The target is the bacterial small ribosomal subunit protein bS20.

Target sequence: MANIKSAKKRAKQSEVRRQRNVSARSMLRTAIKKVVKAIEAKDKASAEAAYKIAEPIMDRYGSRGLIHKNKANRHKSRLTNHIKALA

Starting binder sequence: DKEAARAFAKNFRAYAKENDFPIKTPLRALEAFEDFLIYLHDELQDAEEALAEAGGEDRAEYEEDIALIKKFIRIAEAIIRRLEKLVQ

The predicted pose of the binder on its target:
């Protein structure tokens, strides 16, 4: 990100940890995008299947700290409520 | 703070483009800001760790970025709260 001046410097200094974080975020992002896509398509079966894959990834990310856990739980509740609302 | 809001919008737009987030509906926007918030928390942790190990000449830059990232987190959280009401 261009406006966070130290990001490139920090990336060079902490490559292993930053690569792990980037990979974890990318995996989580991909999983959640599939759930949202299925919800928008009104396809409950596909949304449920996608959520089954996403849930453990969300839980793993949430275990990184209290703030992450609370956010993950809120996010999961929102996704499951949307899926329940599908016919 | 208008300056922080402008910087936030610029950073978010770049992030959303880089990560292929369509901002078409409140639901899609909500998920894009949630993803961005996760990224901001990771950046904050990384910047704070770098500051703890920094020499004198790098400390001011890290402190400035930490302050900015904290402002971005507050802005993202406010936007997410508004969007949650819209999507129920």

All structures and effects described here come from computational prediction, and no binding was measured.

## Mutant 1: E34P

The starting binder is the first template, the best design so far, on which mutations are made. Its E34, in helix 2, forms salt bridges with target K71 and R78 and lies against H75. With E34P, predicted affinity falls sharply, and no reliable pose emerges. Proline removes the charge and lacks the backbone NH that a helix needs, so it probably costs both the ion pairs and local structure.

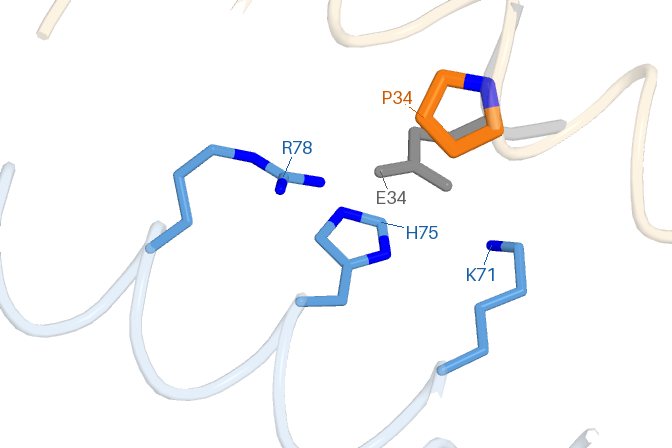
E34P laid onto the template's pose near target K71, H75 and R78, with the old side chain gray, the new one orange and target residues blue. Dashes in these pictures mark polar contacts in a single prediction; the discussion ignores those that don't recur across predictions.

## Mutant 2: A7E and R28Q

Binder A7, in helix 1, grazes target N3, while R28, in helix 2, rests on target V36 and pairs with E40. Predicted binding is reduced. Neither new residue holds a steady contact, the pose shifts, and binder Y15 and N19 lose their hydrogen bonds to target R29. The missing E40 salt bridge is a plausible cause, though A7E may contribute.

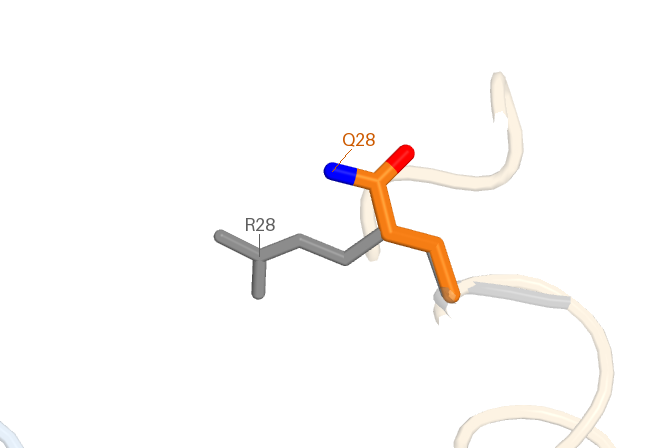
R28Q, with the old binder laid onto the new pose and no target residue close enough to draw.

## Mutant 3: I38Q

I38, midway along binder helix 2, packs against target R25, Y61 and K71. Predicted binding is essentially unchanged by I38Q, and the template stays. Glutamine still meets R25 and Y61, and neighboring contacts are traded: binder H41 reaches target H68, while binder D42 loses its hydrogen bond to Y61. The site appears to tolerate a polar residue.

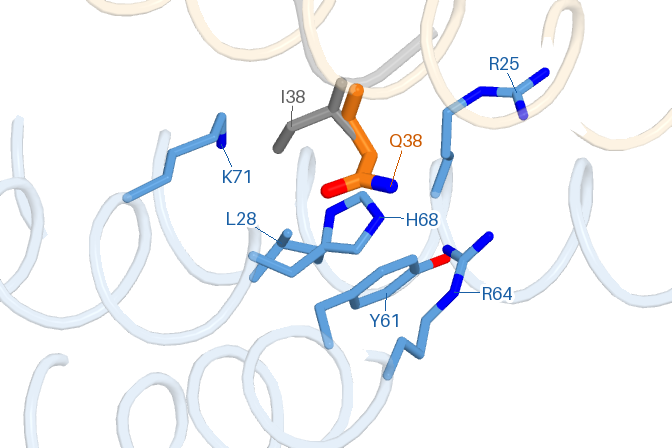
I38Q among target R25, L28, Y61, R64, H68 and K71.

## Mutant 4: F21V, E43M and D46Y

Binder F21, in a loop, lies against target R29 and K33. In helix 2, E43 pairs with target R10, and D46 with R10 and R17. Together the mutations lower predicted affinity. V21 only brushes R29, M43 finds no lasting partner, and Y46 hydrogen-bonds to target N21 and the backbone of R18. These bonds apparently cannot replace the lost salt bridges and aromatic packing.

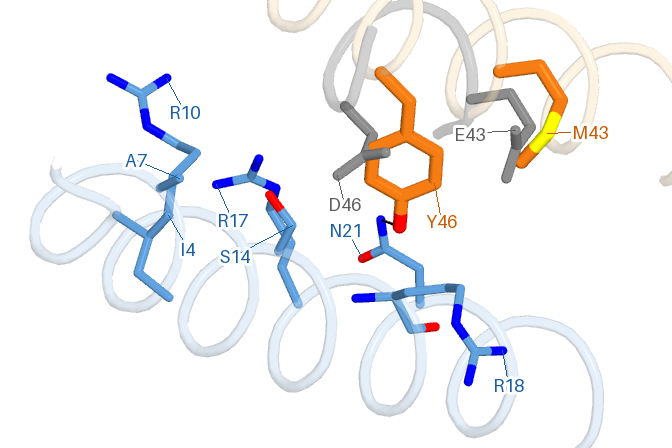
D46Y and E43M near target R10, R17, R18 and N21.

## Mutant 5: L27T and V87T

L27, early in binder helix 2, contacts target V36 and E40, and V87, at the end of helix 3, contacts target H82. Predicted binding is greatly reduced, and the binder cannot be placed with confidence. Threonine is more polar than either residue and less suited to helices, so either mutation could be responsible.

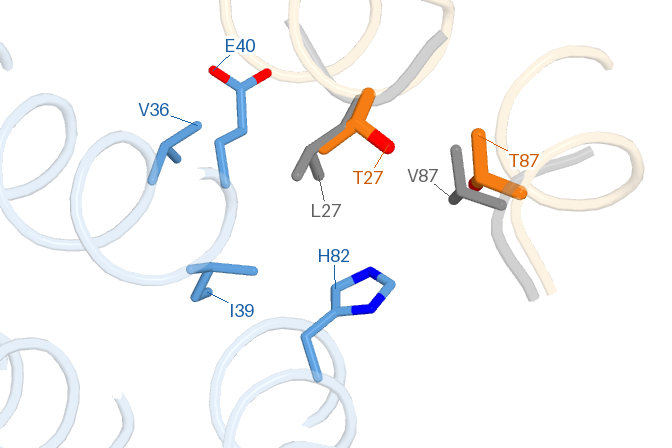
L27T and V87T laid onto the template's pose beside target V36, I39, E40 and H82.

## Mutant 6: E34G, D46N and Y62F

Binder E34 pairs with target K71 and R78, and D46 with R10 and R17. Y62, in helix 3, leans on target S6 and R10. Predicted affinity falls. G34 has no steady contact and N46 only glancing ones, whereas F62 keeps both partners and adds K9. Removing two acids from a basic surface is the likeliest explanation, although none of the mutations is isolated.

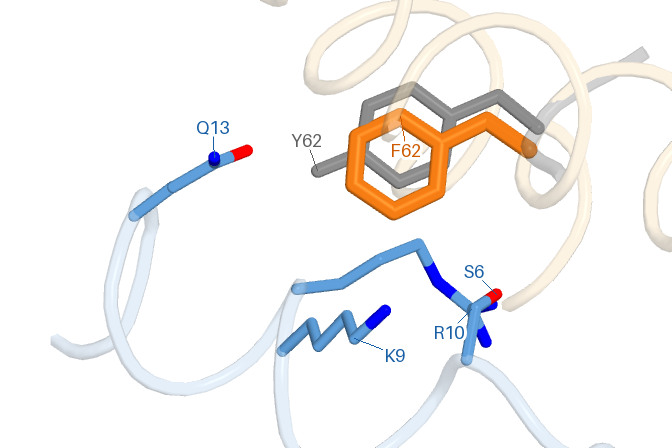
Y62F beside target S6, K9, R10 and Q13.

## Mutant 7: R28K

R28K exchanges one base for another where the binder meets target V36 and E40. The fall in predicted affinity is large. Lysine scarcely reaches E40 and no longer packs against V36. Since glutamine also loses these contacts, the site seems to need arginine's reach and broad guanidinium group, beyond positive charge alone.

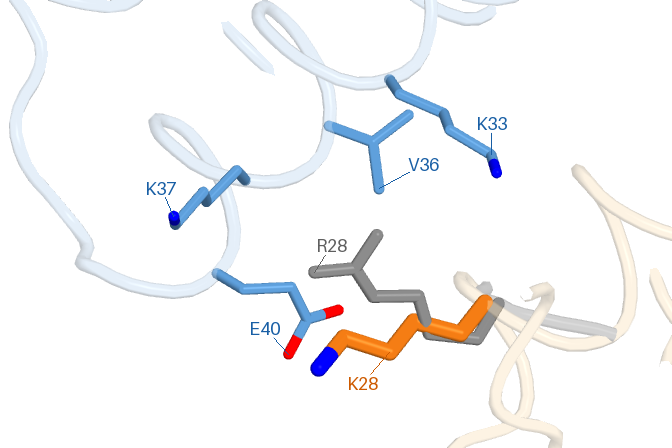
R28K near target K33, V36, K37 and E40.

## Mutant 8: A7R, Y15N and T25G

Binder Y15, in helix 1, hydrogen-bonds to target R29, while A7 and the loop residue T25 make only faint contact with target N3 and E40, respectively. Predicted binding is severely reduced, with no dependable pose. Asparagine may be too short to reach R29, but added positive charge or a looser loop could also be at fault.

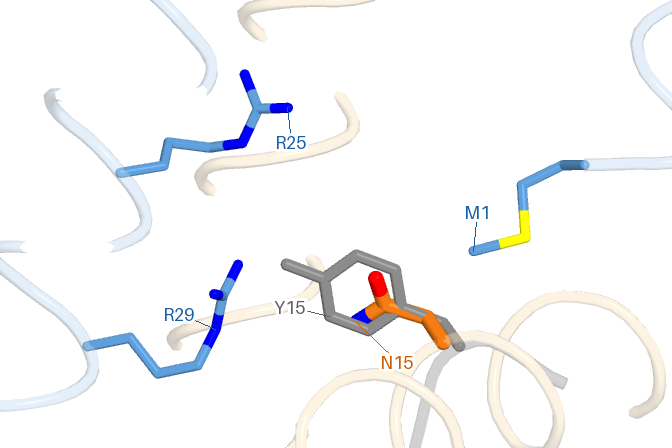
Y15N laid onto the template's pose near target M1, R25 and R29.

## Mutant 9: Y62L

Y62L replaces the binder ring that lies against target S6 and R10. Predicted affinity stays about level, so the template is retained. Leucine keeps only the S6 contact, suggesting that this position's packing against R10 contributes little.

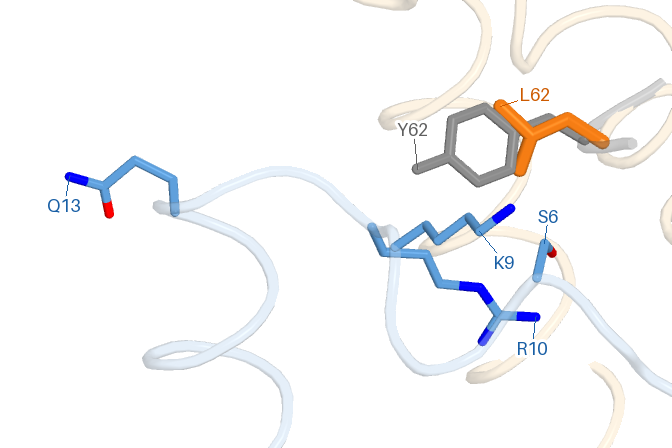
Y62L beside target S6, K9, R10 and Q13.

## Mutant 10: N11Q

N11, in binder helix 1, touches N3 near the target's amino terminus. Lengthening it to glutamine improves predicted binding, and this mutant becomes the template. Q11 makes no steady target contact here, so the contacts do not explain the gain. Glutamine's greater preference for helices is one possibility.

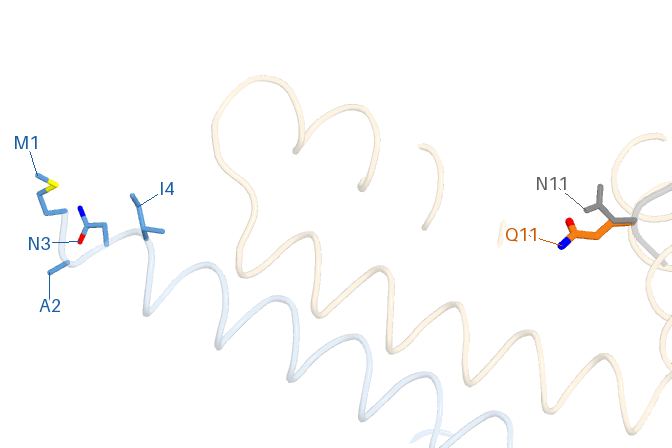
N11Q near target M1, A2, N3 and I4.

## Mutant 11: E31K

In the new template, E31 of binder helix 2 lies against target K33 and V36. When E31K reverses its charge, predicted affinity falls steeply. The binder adopts a different pose, in which K31 merely skims target R10. Repulsion from K33 and nearby basic residues may disfavor the original arrangement.

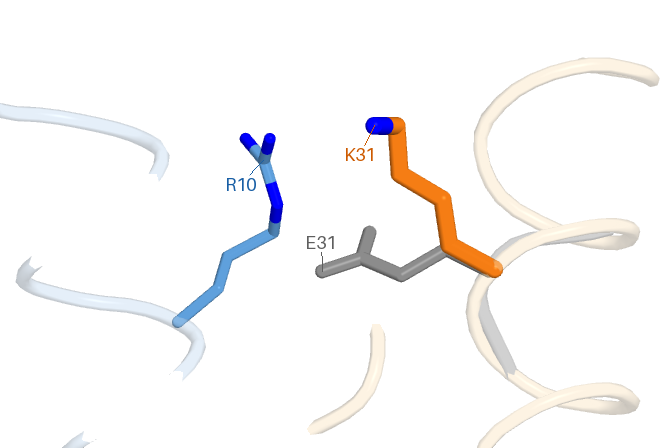
E31K near target R10, with the old binder laid onto the new pose.

## Mutant 12: E34K, E49D and E84Y

Binder E34 and E84, from helices 2 and 3, both pair with target R78, while E49, late in helix 2, pairs with target R17. Predicted binding is strongly reduced, and no credible pose is found. R78 loses both acidic partners and would face a lysine, which probably matters more than shortening E49, though the effects cannot be separated.

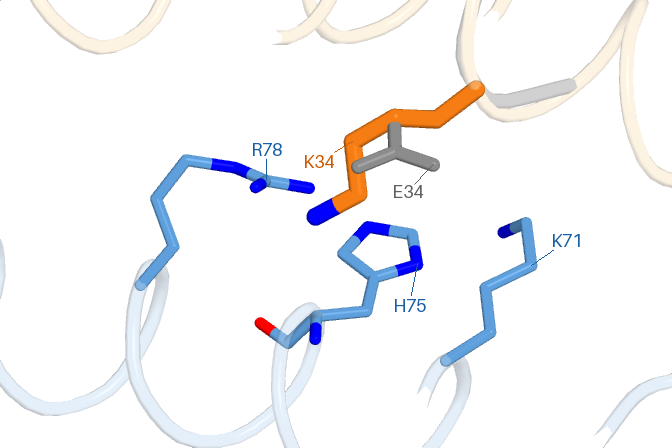
E34K laid onto the template's pose near target K71, H75 and R78.

## Mutant 13: L27Y and L30Y

These leucines of binder helix 2 rest on target V36 and R78, respectively. With tyrosine at both, predicted affinity falls a long way and the pose is uncertain. The rings may crowd the interface or disturb the binder's own packing. Together with mutant 5, this hints that leucine suits position 27, although neither mutant tests it alone.

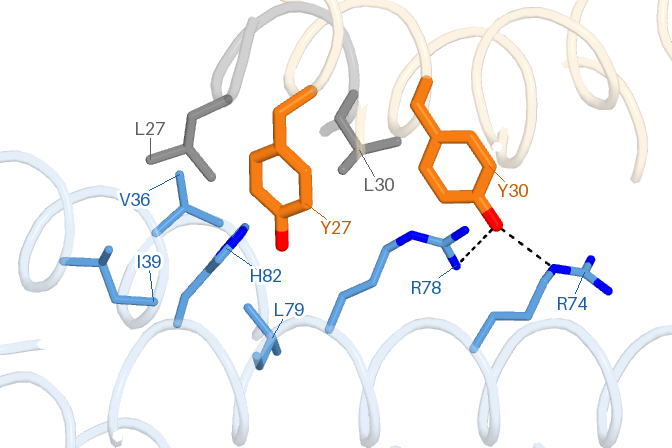
L27Y and L30Y near target V36, I39, R74, R78, L79 and H82.

## Mutant 14: D42K, E49K and E53S

Along binder helix 2, D42 forms a salt bridge with target R25 and a hydrogen bond with Y61, E49 pairs with target R17, and E53 has no regular partner. Predicted binding is drastically reduced, leaving no trustworthy pose. Two lysines now stand where acids met arginines, likely turning attraction into repulsion.

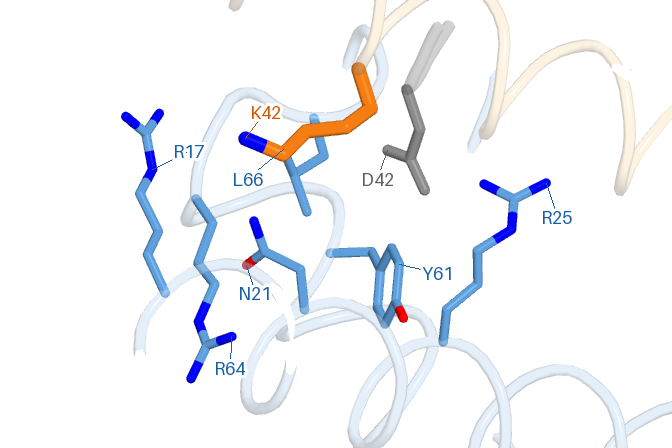
D42K among target R17, N21, R25, Y61, R64 and L66.

## Mutant 15: D42S

D42S alone removes the binder carboxylate that engages target R25 and Y61. Predicted affinity falls. Serine makes only marginal contact with R25 and L66, and binder D46 also loses its salt bridge to target R17. The aspartate thus appears valuable in itself, perhaps helping to seat the next turn of the helix.

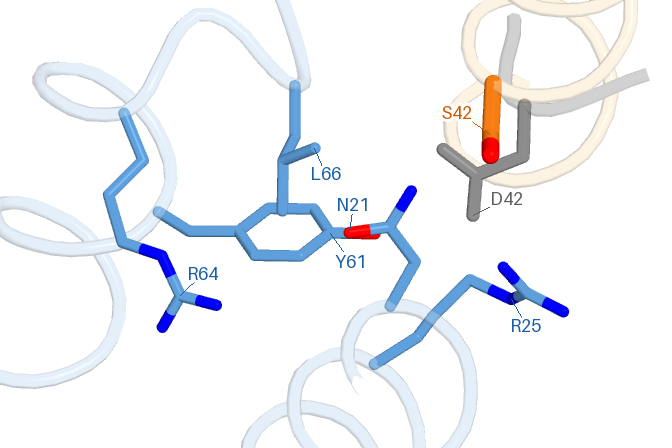
D42S among target N21, R25, Y61, R64 and L66.

## Mutant 16: N19M, I38W and V87H

N19, ending binder helix 1, hydrogen-bonds to target R29 and, through a backbone bond, to K33. Binder I38 packs against target R25, Y61 and I67, and V87 against H82. Predicted affinity rises, and all three mutations enter the template.

W38 spreads across target L28, Y61, H68, K71 and A72 and hydrogen-bonds to H75. M19 gives up the R29 hydrogen bond but keeps its other contacts, and H87 stays against H82. Tryptophan plausibly fills space that isoleucine and glutamine leave open, but the gain belongs to the three mutations together.

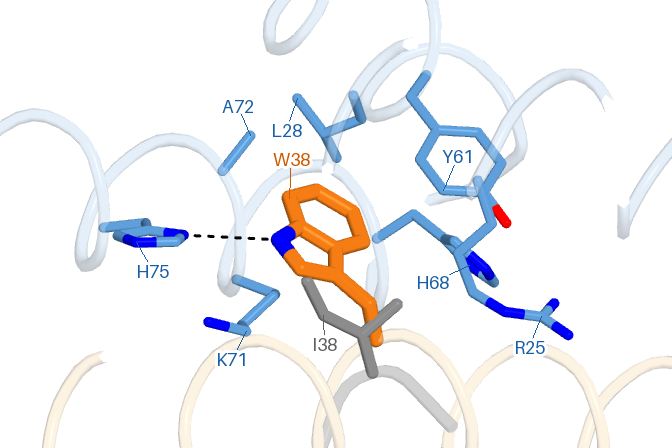
I38W among target R25, L28, Y61, H68, K71, A72 and H75.

## Mutant 17: M19N and H41Y

Binder M19 lies against target R29, and H41, in helix 2, against target I67, H68 and K71. Predicted binding is improved, making this mutant the template. The restored N19 regains its hydrogen bond to R29, while Y41 keeps histidine's packing partners and adds a hydrogen bond to target R74. Both side chains offer an oxygen to an arginine, and either could account for the gain.

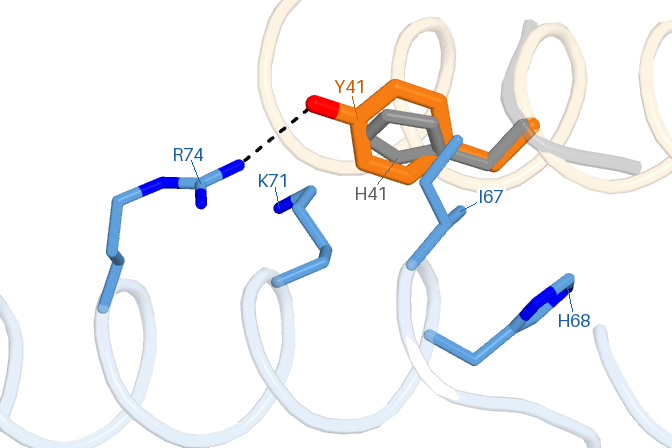
H41Y beside target I67, H68, K71 and R74.

## What bS20 asks of a binder

Mutant 17 is the best design overall, carrying N11Q, I38W, H41Y and V87H. Its interface is modelled with confidence, and its predicted binding is greatly improved over the start.

Final binder sequence: DKEAARAFAKQFRAYAKENDFPIKTPLRALEAFEDFLWYLYDELQDAEEALAEAGGEDRAEYEEDIALIKKFIRIAEAIIRRLEKLHQ

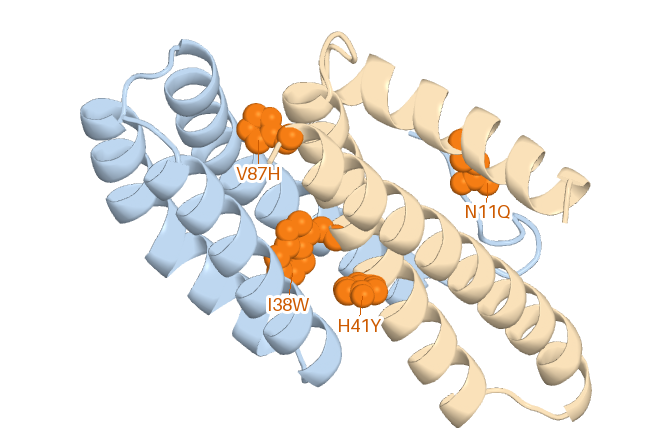
The final complex, with the target pale blue, the binder pale orange and side chains that differ from the start as orange spheres.

The predictions favor a binder whose helix 2 lines this basic target with acids: E34 for target K71 and R78, D42 for R25 and R64, and D46 and E49 for R17. Binder E31, modelled against target V36, is also best left acidic. The exception is binder position 28, where arginine is preferred opposite target V36 and E40.

Amid these charges, the favored design has large aromatics that can also hydrogen-bond: W38 reaching target H75, and Y41 reaching R74. It keeps Y15, N19 and F21 around target R29 and leucines at binder positions 27 and 30, although the evidence for all these residues comes from combined mutations. Glutamine is preferred to asparagine at binder position 11, and position 62 tolerates leucine.

The predictions argue against stripping acids from helix 2, placing lysine opposite the target's basic residues, and putting proline or glycine at binder position 34. Even a swap that preserves charge, as R28K does, can cost much of the predicted affinity.